# Fitting a nanobody to a Pseudomonas Fis family regulator

How does a binder grip a surface where greasy side chains, charged groups and exposed backbone lie side by side? Covering a hydrophobic patch usually pays, but each polar group pulled from water needs a new partner. Our target, a Fis family transcriptional regulator from Pseudomonas, poses this problem across its helices and a strand.

Target sequence: MPPGKRELARIERRLMTTLTEACETAKGEIEGFTWLTHAADLNALAETLNVIWVFETQADRKRALVNAKARIFELTALALNEANIDLIPSNLNVRFDSEEECQRTHGGDWNTRLTQSRVSKGG

Starting nanobody: QVQLQESGGGLVQAGGSLRLSCAASGRTFSSLTMGWYRQAPGKEREFVATISPSGFTYYADSVKGRFTISRDNAKNTVYLQMNSLKPEDTAVYYCAASTGDPGTFVGGGEGLYDYWGQGTQVTVSS

Computed backbone of the complex, before any changes:
Amino acid sequence: MPPGKRELARIERRLMTTLTEACETAKGEIEGFTWLTHAADLNALAETLNVIWVFETQADRKRALVNAKARIFELTALALNEANIDLIPSNLNVRFDSEEECQRTHGGDWNTRLTQSRVSKGG
Amino acid sequence: QVQLQESGGGLVQAGGSLRLSCAASGRTFSSLTMGWYRQAPGKEREFVATISPSGFTYYADSVKGRFTISRDNAKNTVYLQMNSLKPEDTAVYYCAASTGDPGTFVGGGEGLYDYWGQGTQVTVSS
């Protein structure tokens, strides 16, 4: 029952659309939020999907963890539901990060930082 | 490695149109996320548009409805069609490519792009 390449591309394209809508909504509501991305193995999307919410500063990130966490989880869950990704309620993997921390540890290189997310901190 | 070469910049009057091209070489173009950024004098570089391998497009609010990003995988080229140009569109325009995970790009994620062109100047006169 694994989906073929075309179906996986269609699923990810729809996910990109729904996550973009969540991002635009959040830019209007959440101070210091700048952008978001996802990382996943498309063959195991429900088990491996991470949605990373990126803030400008660590202070913005910490404030959002106190003041906006529930809203961020809600927006993420709505985006996944609209993309027809079956929700595993206890496993919605939302992460909070910042440009400031990426600059400090990786010189602003998000591709490296996002790839290293599954291993011990390298920097 | 990916090498990116922009072309198509120049001087144009307000209200005019320009089409930028970015030729990519090296890795398989069809798997790259491609984007355009611009930097106006005295300002930080800002996001303009992105197009994913699957054809998803996203635009900055300031250019939405006026600019169109597209790709031609047979020619290894990404395009930026710029219509209804305004003096505030004056900037150096940079092509960018990402070979990272196929994650969604949204907003100002410059650090997701591994490769950058040298830029092409667009000047819009009033």
């Amino acid at each position: 029952m694994p989906p073929g390449k075309r179906e996986l591309a269609r699923i990810e394209r729809r996910l990109m659309t729904t996550l973009t809508e969540a991002c635009e909504t959040a830019k209007g509501e959440i101070e210091g939020f700048t952008w978001l991305t996802h990382a996943a193995d498309l063959n195991a999307l429900a088990e491996t999907l991470n949605v990373i919410w990126v803030f400008e500063t660590q202070a913005d990130r910490k404030r959002a963890l106190v003041n906006a966490k529930a809203r961020i989880f809600e927006l993420t869950a709505l985006a996944l539901n609209e993309a027809n990704i079956d929700l595993i309620p206890s496993n919605l993997n939302v992460r909070f990060d910042s440009e400031e921390e990426c600059q400090r540890t990786h010189g602003g290189d998000w591709n490296t930082r996002l790839t290293q997310s599954r291993v011990s901190k390298g920097g | 490695q990916v090498q990116l070469q922009e072309s198509g910049g120049g001087l144009v009057q307000a209200g005019g149109s320009l089409r930028l091209s970015c030729a990519a070489s090296g890795r398989t173009f069809s798997s790259l996320t491609m984007g355009w950024y611009r930097q106006a004098p005295g300002k930080e570089r800002e996001f303009v548009a992105t197009i994913s391998p699957s054809g998803f497009t996203y635009y900055a609010d300031s250019v939405k409805g006026r600019f169109t990003i597209s790709r031609d995988n047979a020619k290894n080229t990404v395009y930026l069609q710029m219509n209804s140009l305004k003096p505030e569109d004056t900037a150096v325009y940079y092509c960018a490519a990402s070979t990272g995970d196929p994650g969604t790009f949204v907003g100002g994620g410059e650090g997701l792009y591994d490769y950058w062109g040298q830029g092409t100047q667009v000047t819009v006169s009033s």

Every structure and outcome here is computed, with no experimental measurement behind it. Numbering is sequential along each chain and follows no antibody scheme.

Initially, the nanobody's CDR2 loop rests on the target helix bearing M16, T17 and T20, while CDR3 reaches the target strand from W35 to H38, plus W110 and N111. Each round alters the baseline, our best design so far.

## Round 1

Problem: Any binding benefit from G107K?

Solution: None; it's a predicted liability. In CDR3, G107 grazes target K27, T34 and W35. The variant has no reliable pose, but the loop may need glycine's smallness or flexibility.

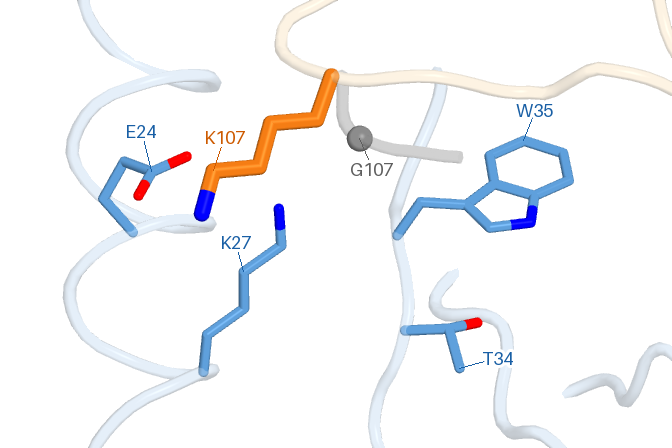
G107K overlaid on the baseline pose, with the old residue gray, the new orange, and target residues, including K27 and W35, blue. The close-ups each come from a single predicted structure, whose polar contacts are dashed; the text counts only contacts that most of the models share.

## Round 2

Problem: Rate F56S+G111L: helps, hurts, or neutral?

Solution: Hurts, by prediction. CDR2's F56 covers target M16 and T17, and CDR3's G111 bonds backbone to backbone with target W110. Serine sacrifices the ring and leucine might crowd that bond, though the new pose is uncertain.

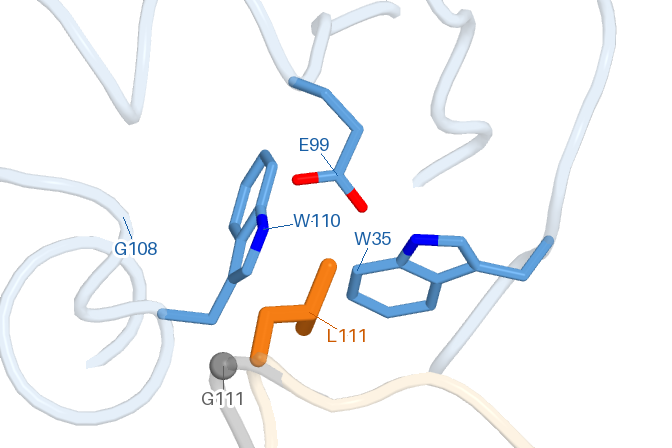
G111L overlaid on the baseline pose near target W35 and W110.

## Round 3

Problem: Does S52L+S54D+T104L+G107Q improve complementarity with the target?

Solution: No, predicted binding worsens. CDR2's S52 lies against target M16, and CDR3's T104 hydrogen-bonds to target T37 and H38. Both lose their hydroxyls, but without a dependable pose we cannot apportion blame.

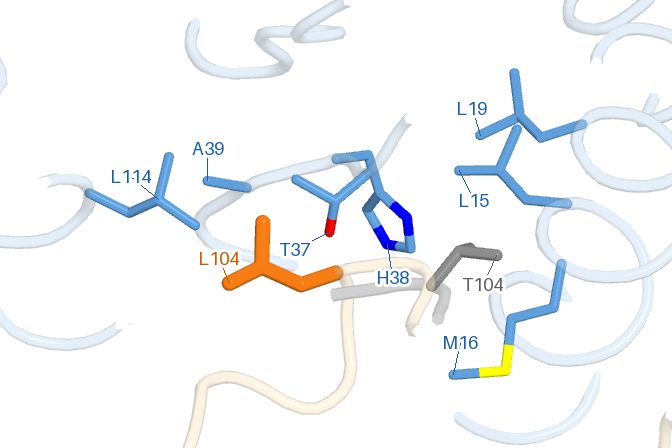
T104L overlaid on the baseline pose near target T37 and H38.

## Round 4

Problem: Any benefit from S98W+G109D?

Solution: None; modelled binding suffers. In CDR3, S98 hydrogen-bonds to target N111 and G109 brushes target W35. The variant cannot be placed confidently, but aspartate might repel nearby target E99.

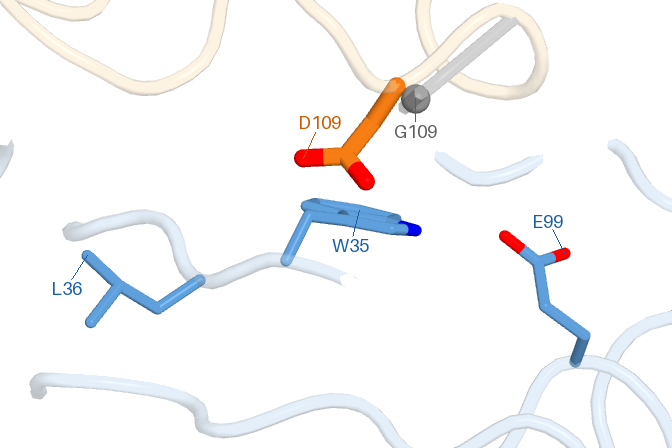
G109D overlaid on the baseline pose near target W35 and E99.

## Round 5

Problem: Does S54D+D101L+T104V+G107Y help, hurt, or do neither?

Solution: It is predicted to hurt. Valine keeps the shape of binder T104 without its hydroxyl, while the other changes replace residues that only skim the target. No trustworthy pose explains the loss.

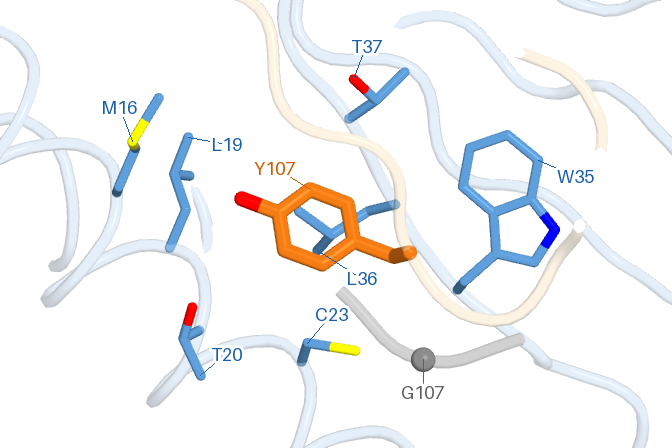
G107Y overlaid on the baseline pose near target C23 and W35.

## Round 6

Problem: Does F56N+S98L+P102G+V106E improve the fit?

Solution: No, computed binding worsens. CDR3's V106 nestles against target T20 and C23, where burying a charge could be costly, and binder F56 again loses its ring. The pose remains unresolved.

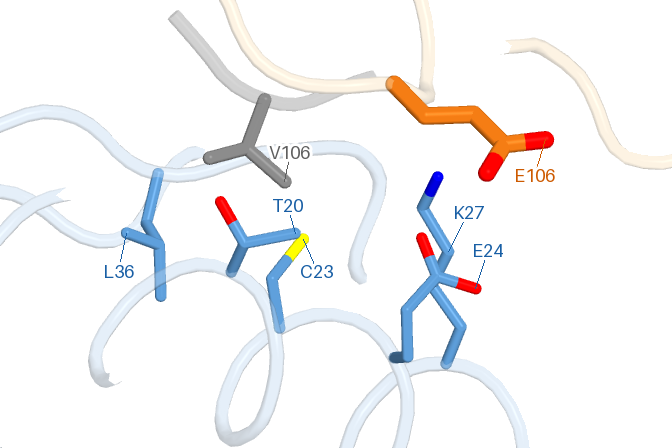
V106E overlaid on the baseline pose near target T20 and C23.

## Round 7

Problem: Any gain from S54R+F56Y+S98D+G103L?

Solution: None; expect weaker binding. Binder S54 lies near target R13, which could repel arginine, and binder G103 skirts the target strand, where leucine may not fit. Without a reliable pose, both ideas are guesses.

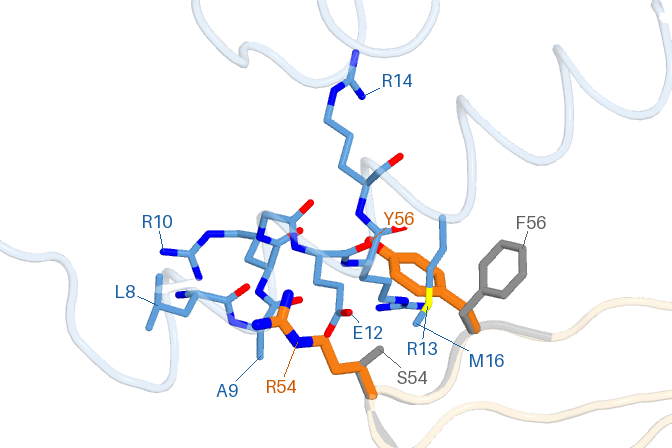
F56Y+S54R overlaid on the baseline pose near target E12, R13 and M16.

## Round 8

Problem: Rate G107W: helps, hurts, or neutral?

Solution: Hurts, in the model, and the pose is uncertain. Lysine and tryptophan have now each lost on their own beside target K27 and W35, suggesting trouble with bulk or backbone shape.

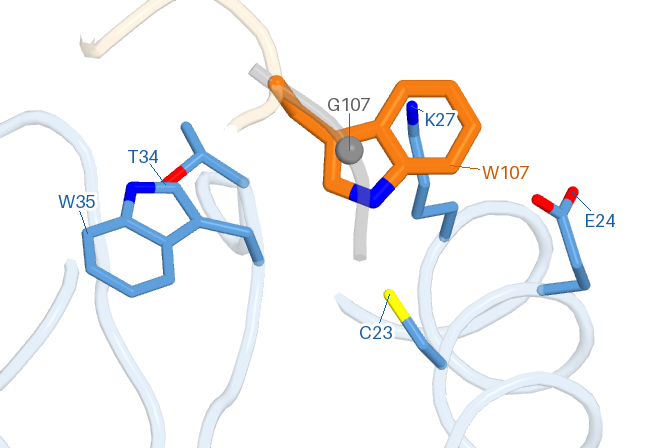
G107W with target K27, T34 and W35.

## Round 9

Problem: Does G109H improve complementarity?

Solution: Yes, predicted binding improves, giving a new baseline. Where glycine merely brushed target W35, histidine presses against target W35, E99 and W110 and hydrogen-bonds to E99. A polar ring plausibly suits this mixture of aromatic and acidic neighbours.

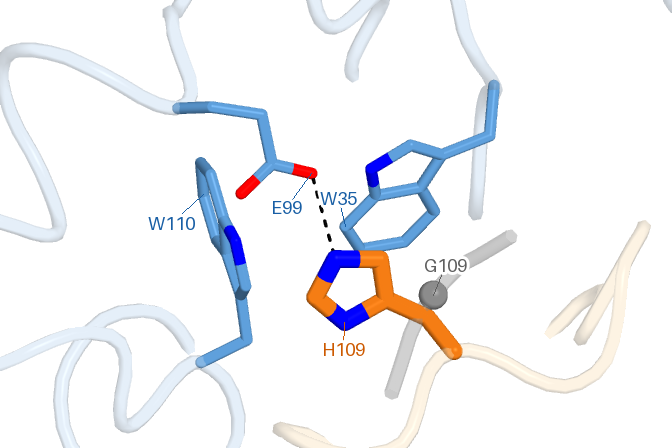
G109H with target W35, E99 and W110.

## Round 10

Problem: Any benefit from G100L+D114N?

Solution: Yes, a predicted benefit, and both CDR3 changes stay. Leucine rests on target N111 and L114, where glycine offered little. Asparagine keeps contact with target N111, losing a hydrogen bond but removing a negative charge near target D109. Either change could be responsible.

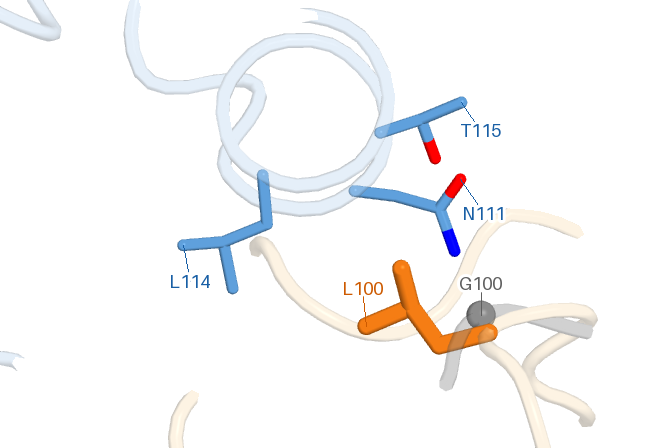
G100L with target N111, L114 and T115.

## Round 11

Problem: Is T104I helpful, harmful, or neutral?

Solution: About neutral, by prediction, so threonine stays. In this baseline, T104 touches the target only lightly. Isoleucine settles against target M16, L19 and H38, with a backbone hydrogen bond to T37. These contacts don't explain the lack of gain.

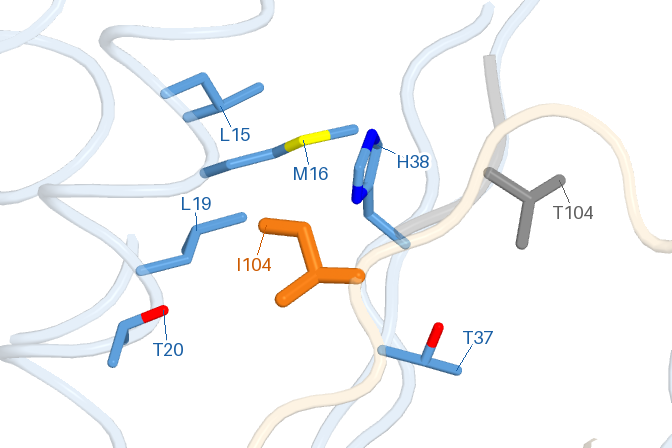
T104I near target M16, L19 and H38, with the old binder overlaid on the new pose.

## Round 12

Problem: Does D101T+L112F improve the interface?

Solution: No, modelled binding worsens. In CDR3, threonine gives up D101's salt bridge to target R118, and phenylalanine trades L112's contacts with target W35 and W110 for target L114. Either loss could matter.

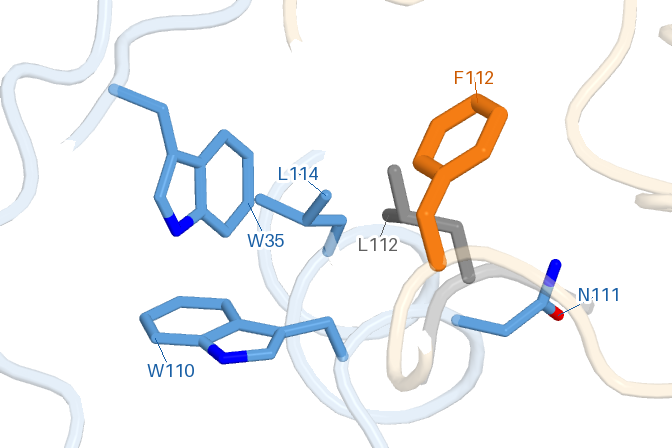
L112F with target W35, W110 and L114.

## Round 13

Problem: Any benefit from S54L+L100K+D101E+F105W?

Solution: None; the set is a predicted liability. Glutamate preserves the salt bridge, but lysine loses leucine's hold on target N111 and L114. Tryptophan loses F105's backbone bonds from CDR3 to target T37 and H38. Added contact between binder L54 and target L8 apparently cannot compensate.

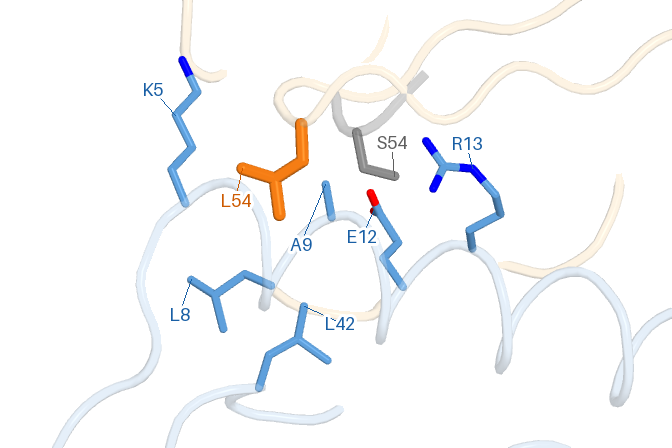
S54L with target L8, A9 and E12.

## Round 14

Problem: Rate D101T+P102G+V106P+L112F: helps, hurts, or neutral?

Solution: Helps greatly, by prediction, and all four enter the baseline. Binder T101 replaces the salt bridge with hydrogen bonds to target R118, and binder F112 meets target L114. Binder L100 also reaches target T115 and R118, although binder S98 and G111 lose their bonds to target N111 and W110, respectively.

Only P102G+V106P separates this design from round 12, yet both residues scarcely touch the target. Glycine frees a backbone and proline restrains it, so together they probably reshape CDR3 to suit their neighbours.

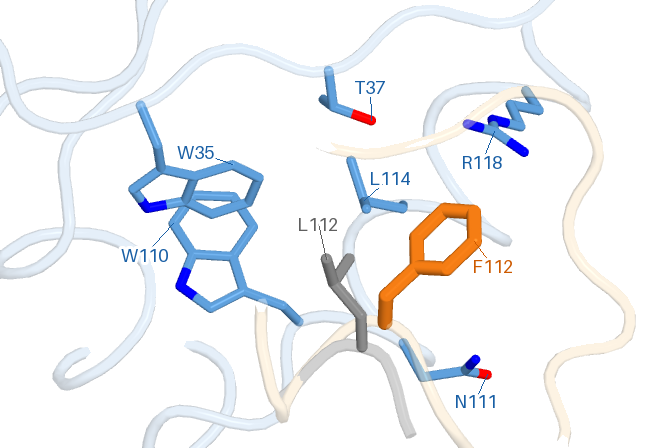
L112F with target N111, L114 and R118.

## Round 15

Problem: Does F112V improve complementarity?

Solution: No, predicted binding is essentially unchanged, and phenylalanine stays. The smaller valine keeps the backbone bond to target N111 but leaves target L114, and contacts with target R118 slip. Binder G111 regains its bond to target W110, perhaps compensating.

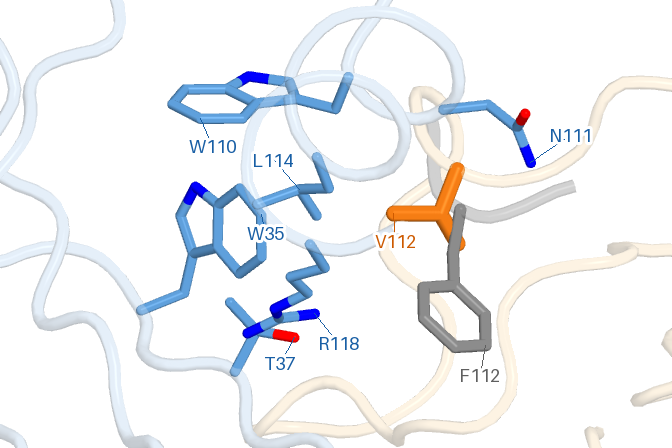
F112V with target W110, N111 and L114.

## Round 16

Problem: Any benefit from L100T+T104H?

Solution: None; it's a large predicted liability. Histidine leaves target W35 for broad contact around M16 and H38. Threonine bonds to target N111 but lacks leucine's reach to target T115 and R118, and CDR2 loses some helix contact. The shorter side chain, a displaced loop, or both could be responsible.

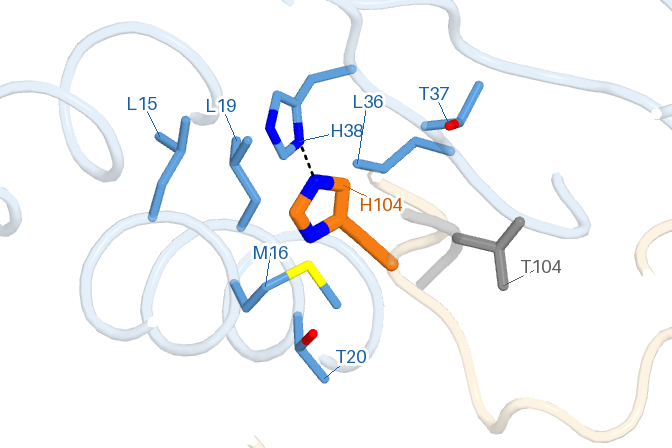
T104H with target M16, L36 and H38.

## Round 17

Problem: On this baseline, does T104I help, hurt, or do neither?

Solution: It is predicted to hurt. Both side chains lean on target W35, but with isoleucine, binder L100 and T101 lose their hold on target R118. A change tolerated in round 11 seems to disturb the altered loop.

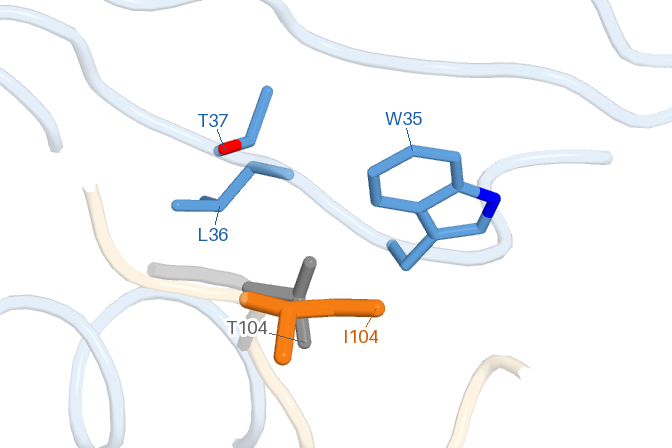
T104I with target W35, L36 and T37.

## What this target wants

The best design comes from round 14 and carries G100L+D101T+P102G+V106P+G109H+L112F+D114N. Its interface is confidently modelled, and its predicted binding far exceeds the starting nanobody's.

Final sequence: QVQLQESGGGLVQAGGSLRLSCAASGRTFSSLTMGWYRQAPGKEREFVATISPSGFTYYADSVKGRFTISRDNAKNTVYLQMNSLKPEDTAVYYCAASTLTGGTFPGGHEGFYNYWGQGTQVTVSS

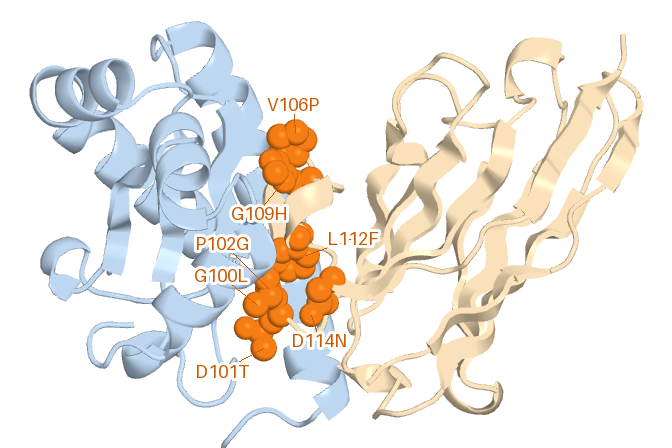
The final complex, with the target pale blue, the binder pale orange, and side chains that differ from the start as orange spheres.

The predictions favor aromatic cover for the helix around target M16, supplied by binder F56 and F105, and backbone bonds from binder G103 and F105 to the target strand. They favor histidine at binder 109, beside target W35, E99 and W110, the only gain traced to a single change.

Along the target helix from N111 to R118, they favor a combination on the binder: hydrophobic leucine at 100, a hydrogen-bonding partner at 101, phenylalanine or valine at 112, and neutral asparagine at 114, supported by glycine at 102 and proline at 106.

They argue against bulk at binder 107 and show no reward for enlarging binder T104. More tentatively, since these changes came in groups, they discourage polar replacements for binder F56 or L100 and an acid at binder 109.